Designing a nanobody against a YwqK family antitoxin

A tryptophan near the target's C-terminus marked the binding site, its broad ring lying among the aliphatic side chains of a surface built largely from β-strands. The target was a bacterial YwqK family antitoxin, and the binder was a 121-residue nanobody.

Target sequence: MKKVLILIVALSMISCGNNSKEIDLSLLENRSGTFYEKGMDKPFTGKVTAQYPDGQKMLESYWKDGKQEGKQIQYYKDGKPKIEGIFKDGKANGLIKVYDEFGKIIVQEEWRDGVKVKK

Starting nanobody: EVQLVESGGGVVQPGGSLRLSCAASGFPFSELASSWVRQAPGKGPEWVSWINPEGSFTFYADSVKGRFTISRDNSKNTLYLQMNSLRPEDTALYYCARDYGPVPARVLDYSSQGTLVTVSS

Predicted starting complex, target first:
Amino acid sequence: MKKVLILIVALSMISCGNNSKEIDLSLLENRSGTFYEKGMDKPFTGKVTAQYPDGQKMLESYWKDGKQEGKQIQYYKDGKPKIEGIFKDGKANGLIKVYDEFGKIIVQEEWRDGVKVKK
Amino acid sequence: EVQLVESGGGVVQPGGSLRLSCAASGFPFSELASSWVRQAPGKGPEWVSWINPEGSFTFYADSVKGRFTISRDNSKNTLYLQMNSLRPEDTALYYCARDYGPVPARVLDYSSQGTLVTVSS
Repeated sequence: MKKVLILIVALSMISCGNNSKEIDLSLLENRSGTFYEKGMDKPFTGKVTAQYPDGQKMLESYWKDGKQEGKQIQYYKDGKPKIEGIFKDGKANGLIKVYDEFGKIIVQEEWRDGVKVKK
Repeated sequence: EVQLVESGGGVVQPGGSLRLSCAASGFPFSELASSWVRQAPGKGPEWVSWINPEGSFTFYADSVKGRFTISRDNSKNTLYLQMNSLRPEDTALYYCARDYGPVPARVLDYSSQGTLVTVSS
């Protein structure tokens, strides 16, 4: 009889109240490879966004301790995805997808620790 | 075939200036962010600067802020780095790279040869 492993509730059951500070990309500042909100002395954790001049969303990016962490998305002006990527500790770590304006994938690459995986 | 070809390096005295170019082909250059990366002798790669696809946002390493300017001409598929007030510590092989992140993500392709910058009296 296998020892019962107490299962953490499936990934979808853990919903943290997000301590998500959201700032515009223009307020993000690089200090020796670690990113900060301008005027702050702690590495940035939270969400960074930017908009096109007409107000449409251009990008969403997620940060932990001044490094990109998790899913990163860039958009066309019509709201369709342009570039999707998975990042860990500021490095690409997962699939990178680039789409054309019609939603067709035109680049798909796997990355691990900031290095493209050749297959 | 994806190609990135750097040029414009050379030998210059401290305080001098150089302009680097990077000719891109074989991929949708105008849709991707671009970075400059450098590698000094005996050291690992150091990210230098980043520019978004439209050229409307830029980032710089602290060591080069105020001295270096990144730019791009999407009609010519070309990335530039204007380097002013050069210092001996700027001596390195300079590479351009595709960058898939919405900000500098260090998604770097090292298949290119780079262009050597030597700052020496």

Numbering ran sequentially along each chain, not by an antibody scheme. Every structure and every effect on binding was computed, not measured.

That tryptophan, target Trp111, formed a hydrophobic patch with Ile96 and Val98, against which binder Tyr100 rested. The rest of the binder's CDR3 loop reached target Gln68, Gln72, Gln74 and Phe87, while binder Phe57 and Phe59 lay around target Leu25. Each design made swaps in the best binder so far, called the reference.

1. Within the binder, p.Glu31Tyr + p.Asn52Phe + p.Val103Ile left predicted affinity about the same. Binder position 31 traded a salt bridge with target Lys82 for a hydrogen bond to Glu101 and packing on Val98, Asp100 and Ile106. Binder Phe52 covered target Met58 and Leu59, and binder Ile103 reached target Leu28. Packing lost by binder Leu32 and Phe57 may have offset these gains. The starting nanobody remained the reference.

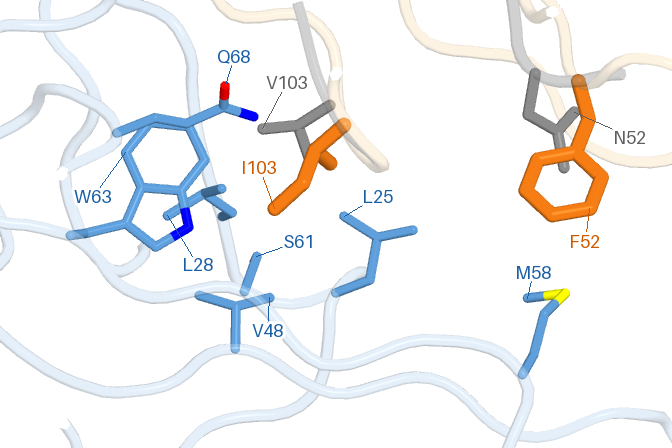
The p.Val103Ile and p.Asn52Phe swaps, with old side chains gray, new ones orange, and target residues including Leu25, Met58 and Trp63 blue. Only one of the repeated predictions is pictured each time, with dashes for its possible hydrogen bonds; the discussion ignores those that don't recur across predictions.

2. Model output for p.Glu31Thr + p.Leu32Tyr showed greatly improved binding, and this design became the reference. Binder Thr31 packed against target Lys82 instead of pairing with its charge, and binder Tyr32 lay on target Val98, as leucine had. Binder Glu54 gained a hydrogen bond to target Tyr52, and binder Arg98 moved clear of the like-charged target Lys116. An aromatic ring may have covered the hydrophobic patch better, but neither swap was tested alone.

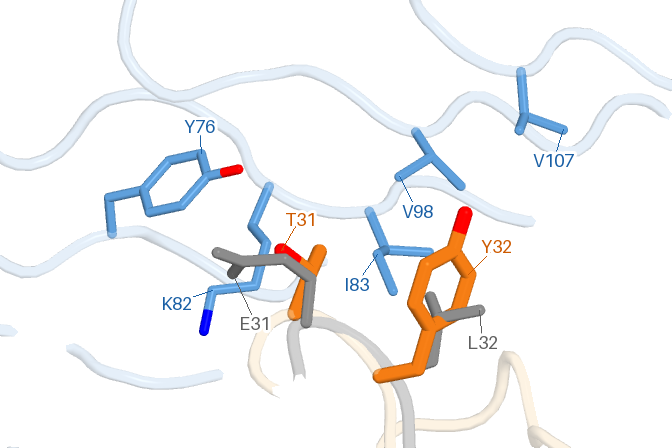
The p.Glu31Thr and p.Leu32Tyr swaps beside target Lys82, Ile83 and Val98.

3. When assessed, p.Glu54Tyr + p.Ser56Val + p.Tyr100Trp + p.Gly101Asn fell far below the reference in predicted binding. The binder could not be placed reliably, so only the old contacts offered clues. Binder Glu54 had paired with target Lys82, and the backbone of binder Tyr100 and Gly101 had hydrogen-bonded to target Gln74. Losing the charge or crowding that close backbone approach could have been responsible.

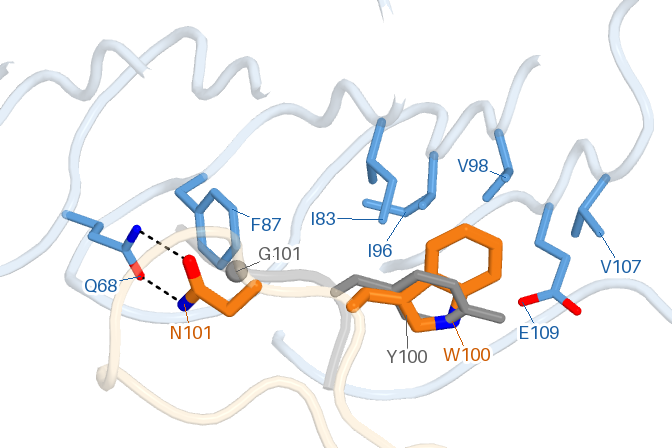
The p.Tyr100Trp and p.Gly101Asn swaps with target Phe87, Ile96, Val98 and Glu109.

4. For modelled binding, p.Tyr100Trp + p.Pro102Lys + p.Val107Ile was very harmful, leaving no dependable complex. In the reference, binder Tyr100 and Val107 both touched target Trp111, while binder Pro102 fitted against target Leu59, Gln72 and Gln74. Every replacement was larger, so the loop may have outgrown the available space.

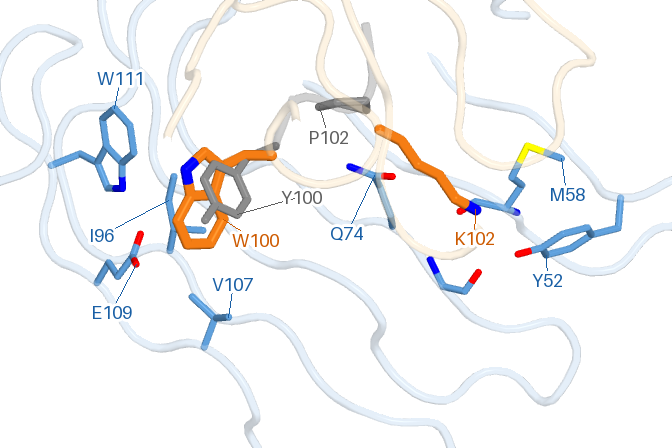
The p.Tyr100Trp and p.Pro102Lys swaps, laid onto the reference pose, with target Gln74, Ile96 and Trp111.

5. In this binder, p.Phe57Asn + p.Ala105Gln sharply reduced predicted binding, and its position on the target became uncertain. Binder Phe57 had spanned target Leu25, Ser26, Ala50 and Met58, a mostly nonpolar surface that a small amide would probably cover poorly. Binder Ala105 had rested on target Phe87, where glutamine may have been too long.

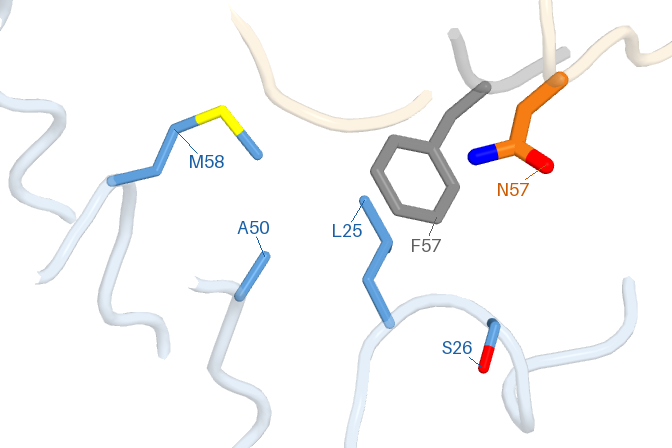
The p.Phe57Asn swap with target Leu25, Ser26, Ala50 and Met58.

6. The p.Thr31Tyr + p.Val103Gln + p.Asp109Tyr variant looked like a far worse binder than the reference in the prediction, which gave no trustworthy arrangement. Binder Thr31 had touched target Lys82, binder Val103 had nestled among target Leu25, Trp63 and Gln68, and binder Asp109 had formed a salt bridge with target Lys116. Since design 1 tolerated Tyr31, the longer glutamine or the lost charge seemed likelier causes.

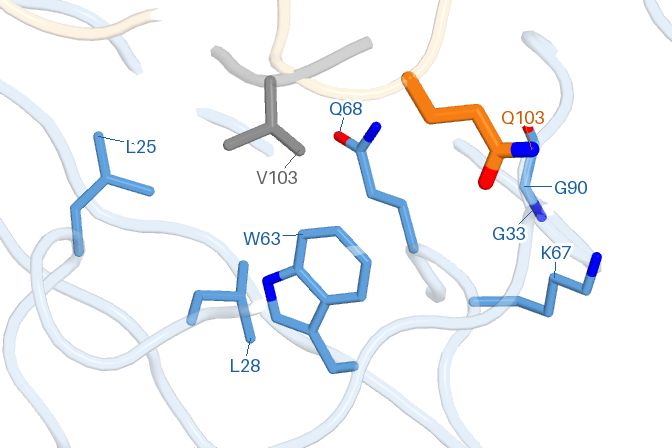
The p.Val103Gln swap, laid onto the reference pose, with target Leu25, Trp63 and Gln68.

7. Within the binder, p.Asn52Val + p.Phe59Asn + p.Tyr100Arg + p.Gly101Tyr greatly decreased predicted affinity, and no convincing pose emerged. Binder Asn52 had made little contact, but two well-packed rings disappeared together: binder Phe59 from target Leu25, Leu28 and Phe35, and binder Tyr100 from the target's Trp111 patch. Polar replacements plausibly suited neither surface, and tyrosine added bulk where glycine had none.

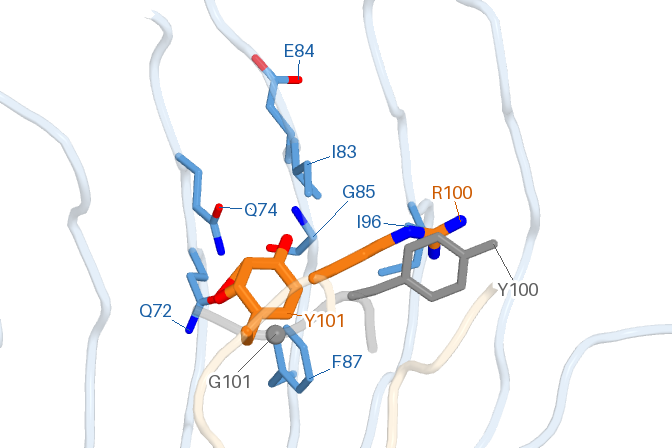
The p.Tyr100Arg and p.Gly101Tyr swaps with target Gln72, Gln74, Phe87 and Ile96.

8. Model output for p.Pro102Ser + p.Arg106Gly + p.Val107Ala showed much stronger binding, and all three swaps entered the reference. Binder Ser102 kept proline's packing and added backbone and side-chain hydrogen bonds to target Gln72; unlike proline, serine offers an amide hydrogen and a hydroxyl. Binder Gly106 removed a positive charge near target Lys67 and bonded backbone to backbone with target Ala92. Binder Ala107 touched target Phe87, whereas valine had met Ala92 and Trp111. Together, the swaps probably let the loop settle closer.

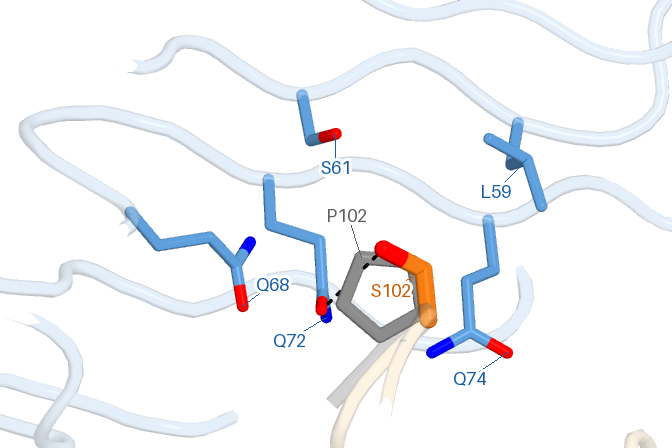
The p.Pro102Ser swap beside target Leu59, Gln72 and Gln74.

9. When assessed, p.Thr31Ile + p.Tyr32Trp + p.Val103Thr + p.Ala105Ser outperformed the reference in predicted binding and replaced it. Binder Ile31 touched target Ile83 as well as Lys82, and the wider ring of binder Trp32 spread over target Val98, Ile106 and Val107. Binder Thr103, shaped like valine, stayed on target Trp63 while hydrogen-bonding to Gln68. Binder Ser105 remained on target Phe87. Broader hydrophobic cover and the new polar contact may both have helped.

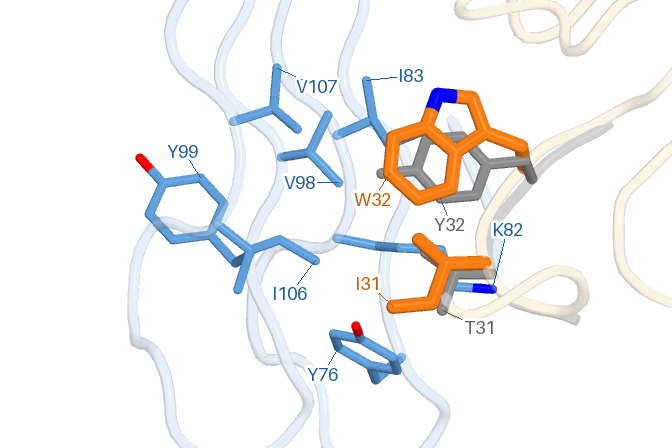
The p.Thr31Ile and p.Tyr32Trp swaps with target Lys82, Ile83, Val98, Ile106 and Val107.

10. For modelled binding, p.Phe59Asn + p.Ser105Pro was harmful. Binder Asn59 found a hydrogen bond to target Asn30 but gave up the ring's packing on target Leu25, Leu28 and Phe35. Binder Pro105 left target Phe87 and only grazed Gly90. A hydrogen bond that water could also supply was probably poor compensation for the lost nonpolar contact.

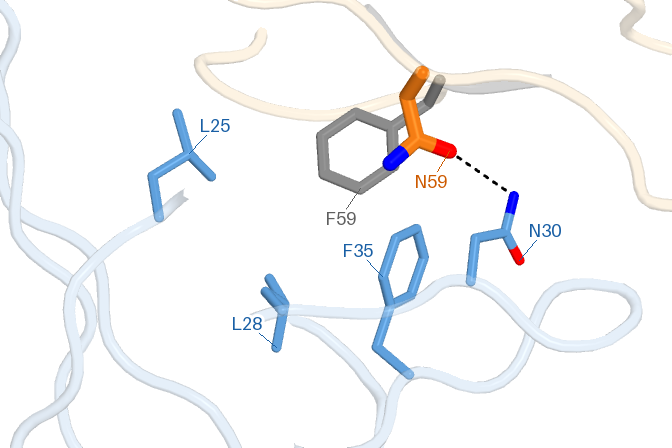
The p.Phe59Asn swap with target Leu25, Leu28, Asn30 and Phe35.

11. In this binder, p.Ser56Tyr + p.Thr103His + p.Ala107Ile + p.Asp109Trp strongly reduced predicted binding. The first three swaps added packing, on target Pro53, Phe35 and Ile96 respectively, among others. However, binder Trp109 forfeited the salt bridge to target Lys116 without finding a stable partner, and binder Ile31 and Trp32 lost target Ile83 and Ile106. Extra bulk may have bought local contacts at the expense of the overall fit.

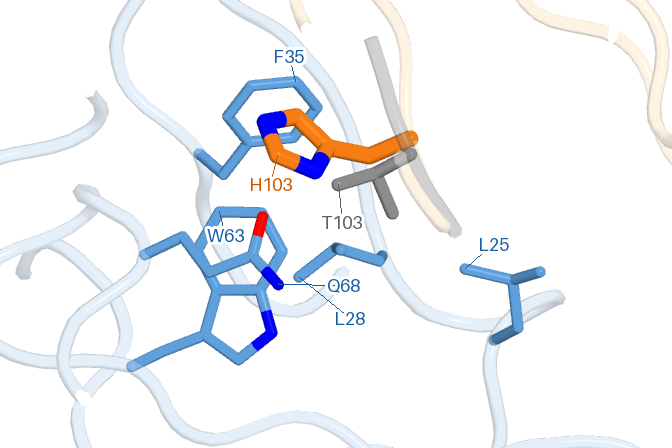
The p.Thr103His swap beside target Phe35, Trp63 and Gln68.

12. The p.Ile31Tyr + p.Phe57Ile + p.Ser102Phe + p.Ala107Val variant looked like a much weaker binder than the reference when modelled. Binder Phe102 lost serine's hydrogen bonds to target Gln72 and reached toward Ile83 and Phe87, and the whole pose moved. Binder Ile57 kept only target Met58, binder Tyr31 turned toward target Glu101, and binder Trp32 left target Val98 and Ile106. A ring at 102 may have been too large for the original seating.

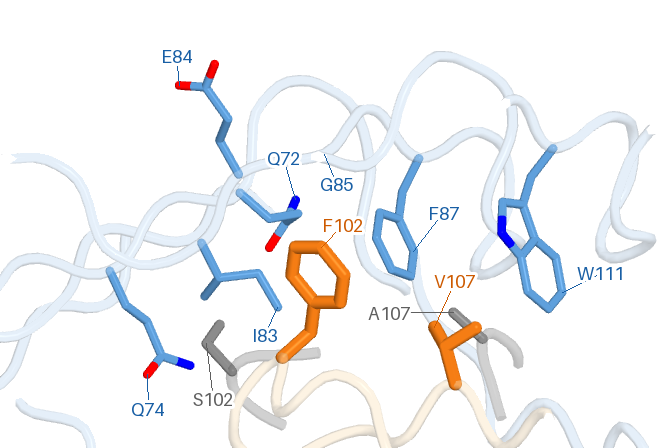
The p.Ser102Phe and p.Ala107Val swaps with target Gln72, Ile83, Phe87 and Trp111.

13. Within the binder, p.Ile31Glu + p.Pro53Gln + p.Pro104Trp greatly lowered predicted affinity. Binder Glu31 abandoned packing on target Lys82 and Ile83 and sat near Glu101, where repulsion was likely. Binder Trp104 lost proline's contact with target Phe35, and binder Pro28 and Trp32 both lost target Ile106. A new hydrogen bond from binder Gln53 to target Gln74 apparently did not make up the difference.

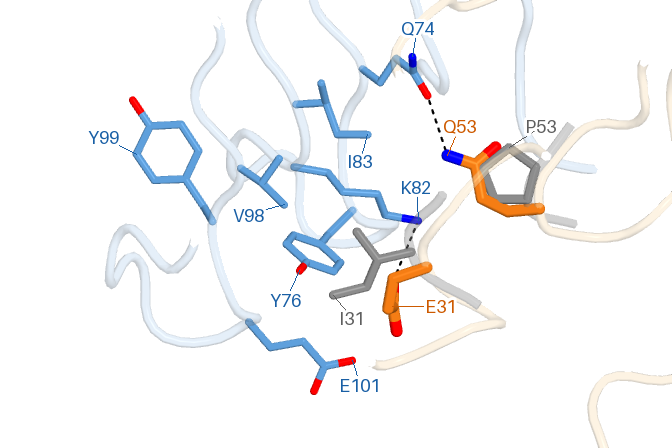
The p.Ile31Glu and p.Pro53Gln swaps with target Gln74, Lys82, Ile83 and Glu101.

14. Model output for p.Phe57Tyr + p.Tyr100Asp showed severely impaired binding. Binder Tyr57 kept all of phenylalanine's partners, which pointed toward the other swap. Binder Asp100 lost packing on target Val98 and Trp111 and the backbone bond to Gln74, and it brought a negative charge near target Glu109. A short carboxylate seemed ill suited to a hydrophobic patch with an acidic edge.

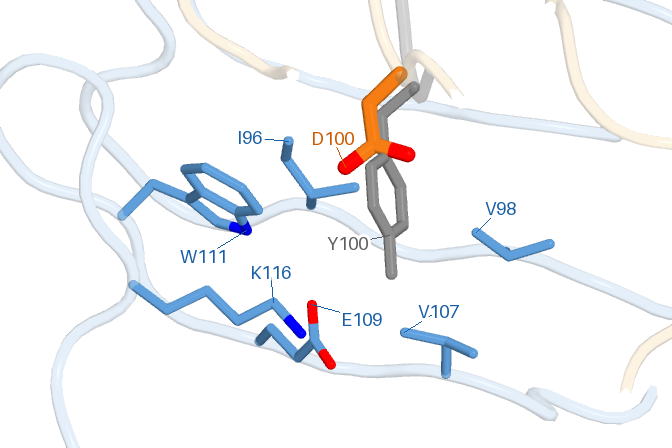
The p.Tyr100Asp swap with target Ile96, Val98, Glu109 and Trp111.

15. When assessed, p.Phe57Tyr + p.Phe59Val underperformed the reference in predicted binding. Binder Tyr57 again preserved its packing, this time adding a hydrogen bond to target Asp24. Binder Val59, however, no longer reached target Leu25 or Leu28 and only brushed Asn30 and Phe35. With design 10, this suggested that position 59 needed the reach of a ring as well as nonpolar character.

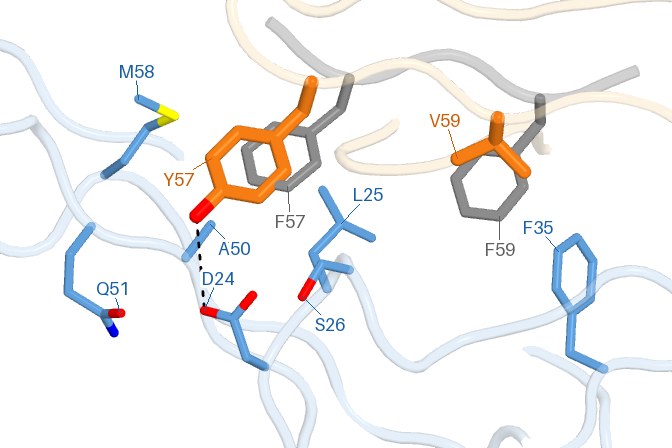
The p.Phe57Tyr and p.Phe59Val swaps with target Asp24, Leu25, Phe35 and Met58.

16. For modelled binding, p.Glu54Leu + p.Gly101Lys was very damaging, and no reliable placement was found. Binder Glu54 had held target Lys82 by a salt bridge and Tyr52 by a hydrogen bond, neither of which a leucine side chain can make. Lysine may also have obstructed the backbone approach that binder Gly101 had made to target Gln74. The two effects could not be separated.

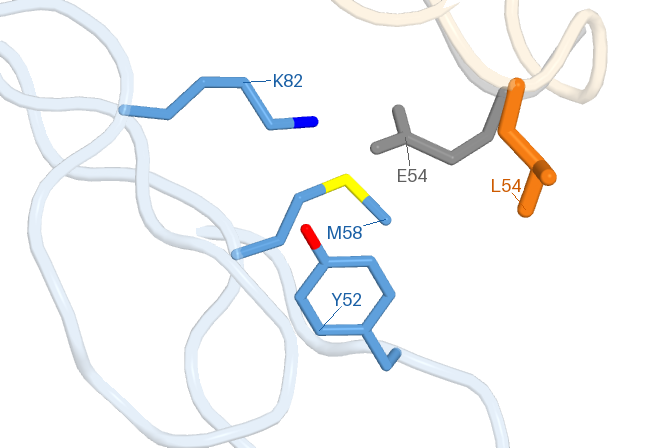
The p.Glu54Leu swap, laid onto the reference pose, with target Tyr52, Met58 and Lys82.

17. In this binder, p.Trp32Lys + p.Leu108Phe greatly reduced predicted binding. Binder Lys32 made no lasting contact where tryptophan had covered target Val98, Ile106 and Val107, and nearby binder Pro28 and Ile31 also lost packing. Binder position 108 merely skimmed target Trp111 before and after, so uncovering the hydrophobic surface was the likelier cause.

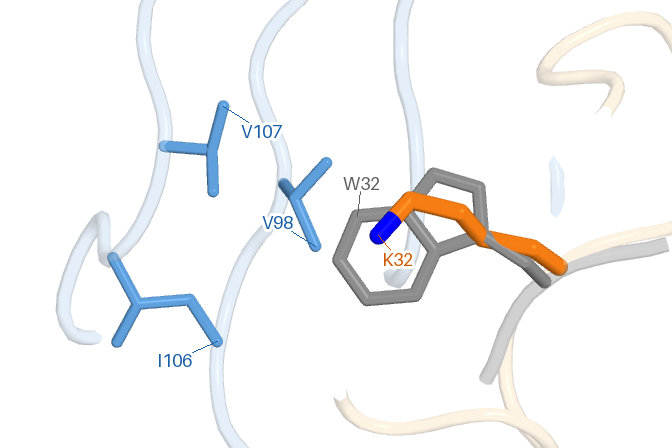
The p.Trp32Lys swap with target Val98, Ile106 and Val107.

18. The p.Ile31Glu + p.Ser102Pro + p.Thr103Val variant looked like a worse binder than the reference in the prediction. Each swap restored a starting residue. Binder Glu31 regained its salt bridge with target Lys82 but lay near Glu101, and binder Trp32 slipped off target Ile106 and Val107. Binder Pro102 and Val103 still packed but lacked the hydrogen bonds to target Gln72 and Gln68, consistent with those bonds having been useful.

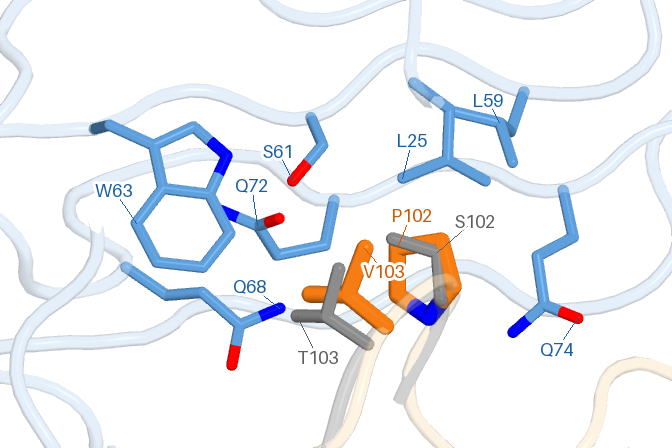
The p.Ser102Pro and p.Thr103Val swaps with target Trp63, Gln68, Gln72 and Gln74.

The best binder overall was design 9, which also carried the changes of design 8 and had further altered the two positions changed in design 2. It was predicted to bind far better than the start, from which it differed by p.Glu31Ile + p.Leu32Trp + p.Pro102Ser + p.Val103Thr + p.Ala105Ser + p.Arg106Gly + p.Val107Ala.

Final nanobody: EVQLVESGGGVVQPGGSLRLSCAASGFPFSIWASSWVRQAPGKGPEWVSWINPEGSFTFYADSVKGRFTISRDNSKNTLYLQMNSLRPEDTALYYCARDYGSTPSGALDYSSQGTLVTVSS

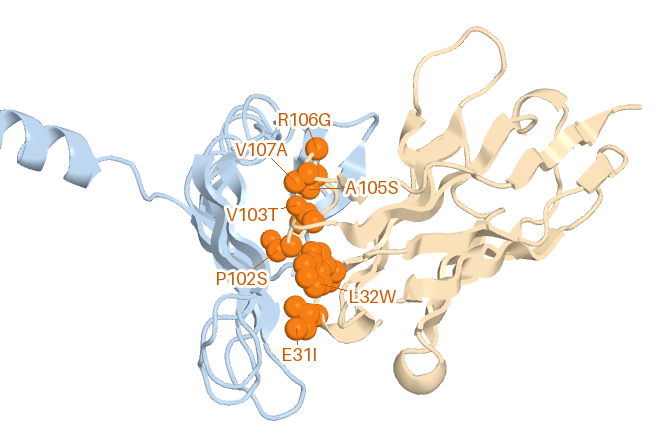
The whole final complex, with the target pale blue, the binder pale orange, and side chains that differ from the start as orange spheres.

Because swaps always came in groups, the preferences at single positions remained inferences. The predictions favored aromatic cover on two hydrophobic regions: binder Trp32 and Tyr100 over the surface around target Val98 and Trp111, and binder Phe57 and Phe59 around target Leu25 and Phe35. At binder position 31 they favored an uncharged, branched side chain against target Lys82 and Ile83.

Between these regions, the predictions favored a CDR3 of small residues: Gly101, Ser102 and Thr103 to hydrogen-bond with the target's glutamines, Pro104 to meet target Phe35, and little bulk at binder positions 105 to 107. They also favored keeping binder Glu54 and Asp109 opposite target Lys82 and Lys116. The changes to avoid were enlarging that loop, trading interface rings for small or charged side chains, and placing acids near target Glu101 or Glu109.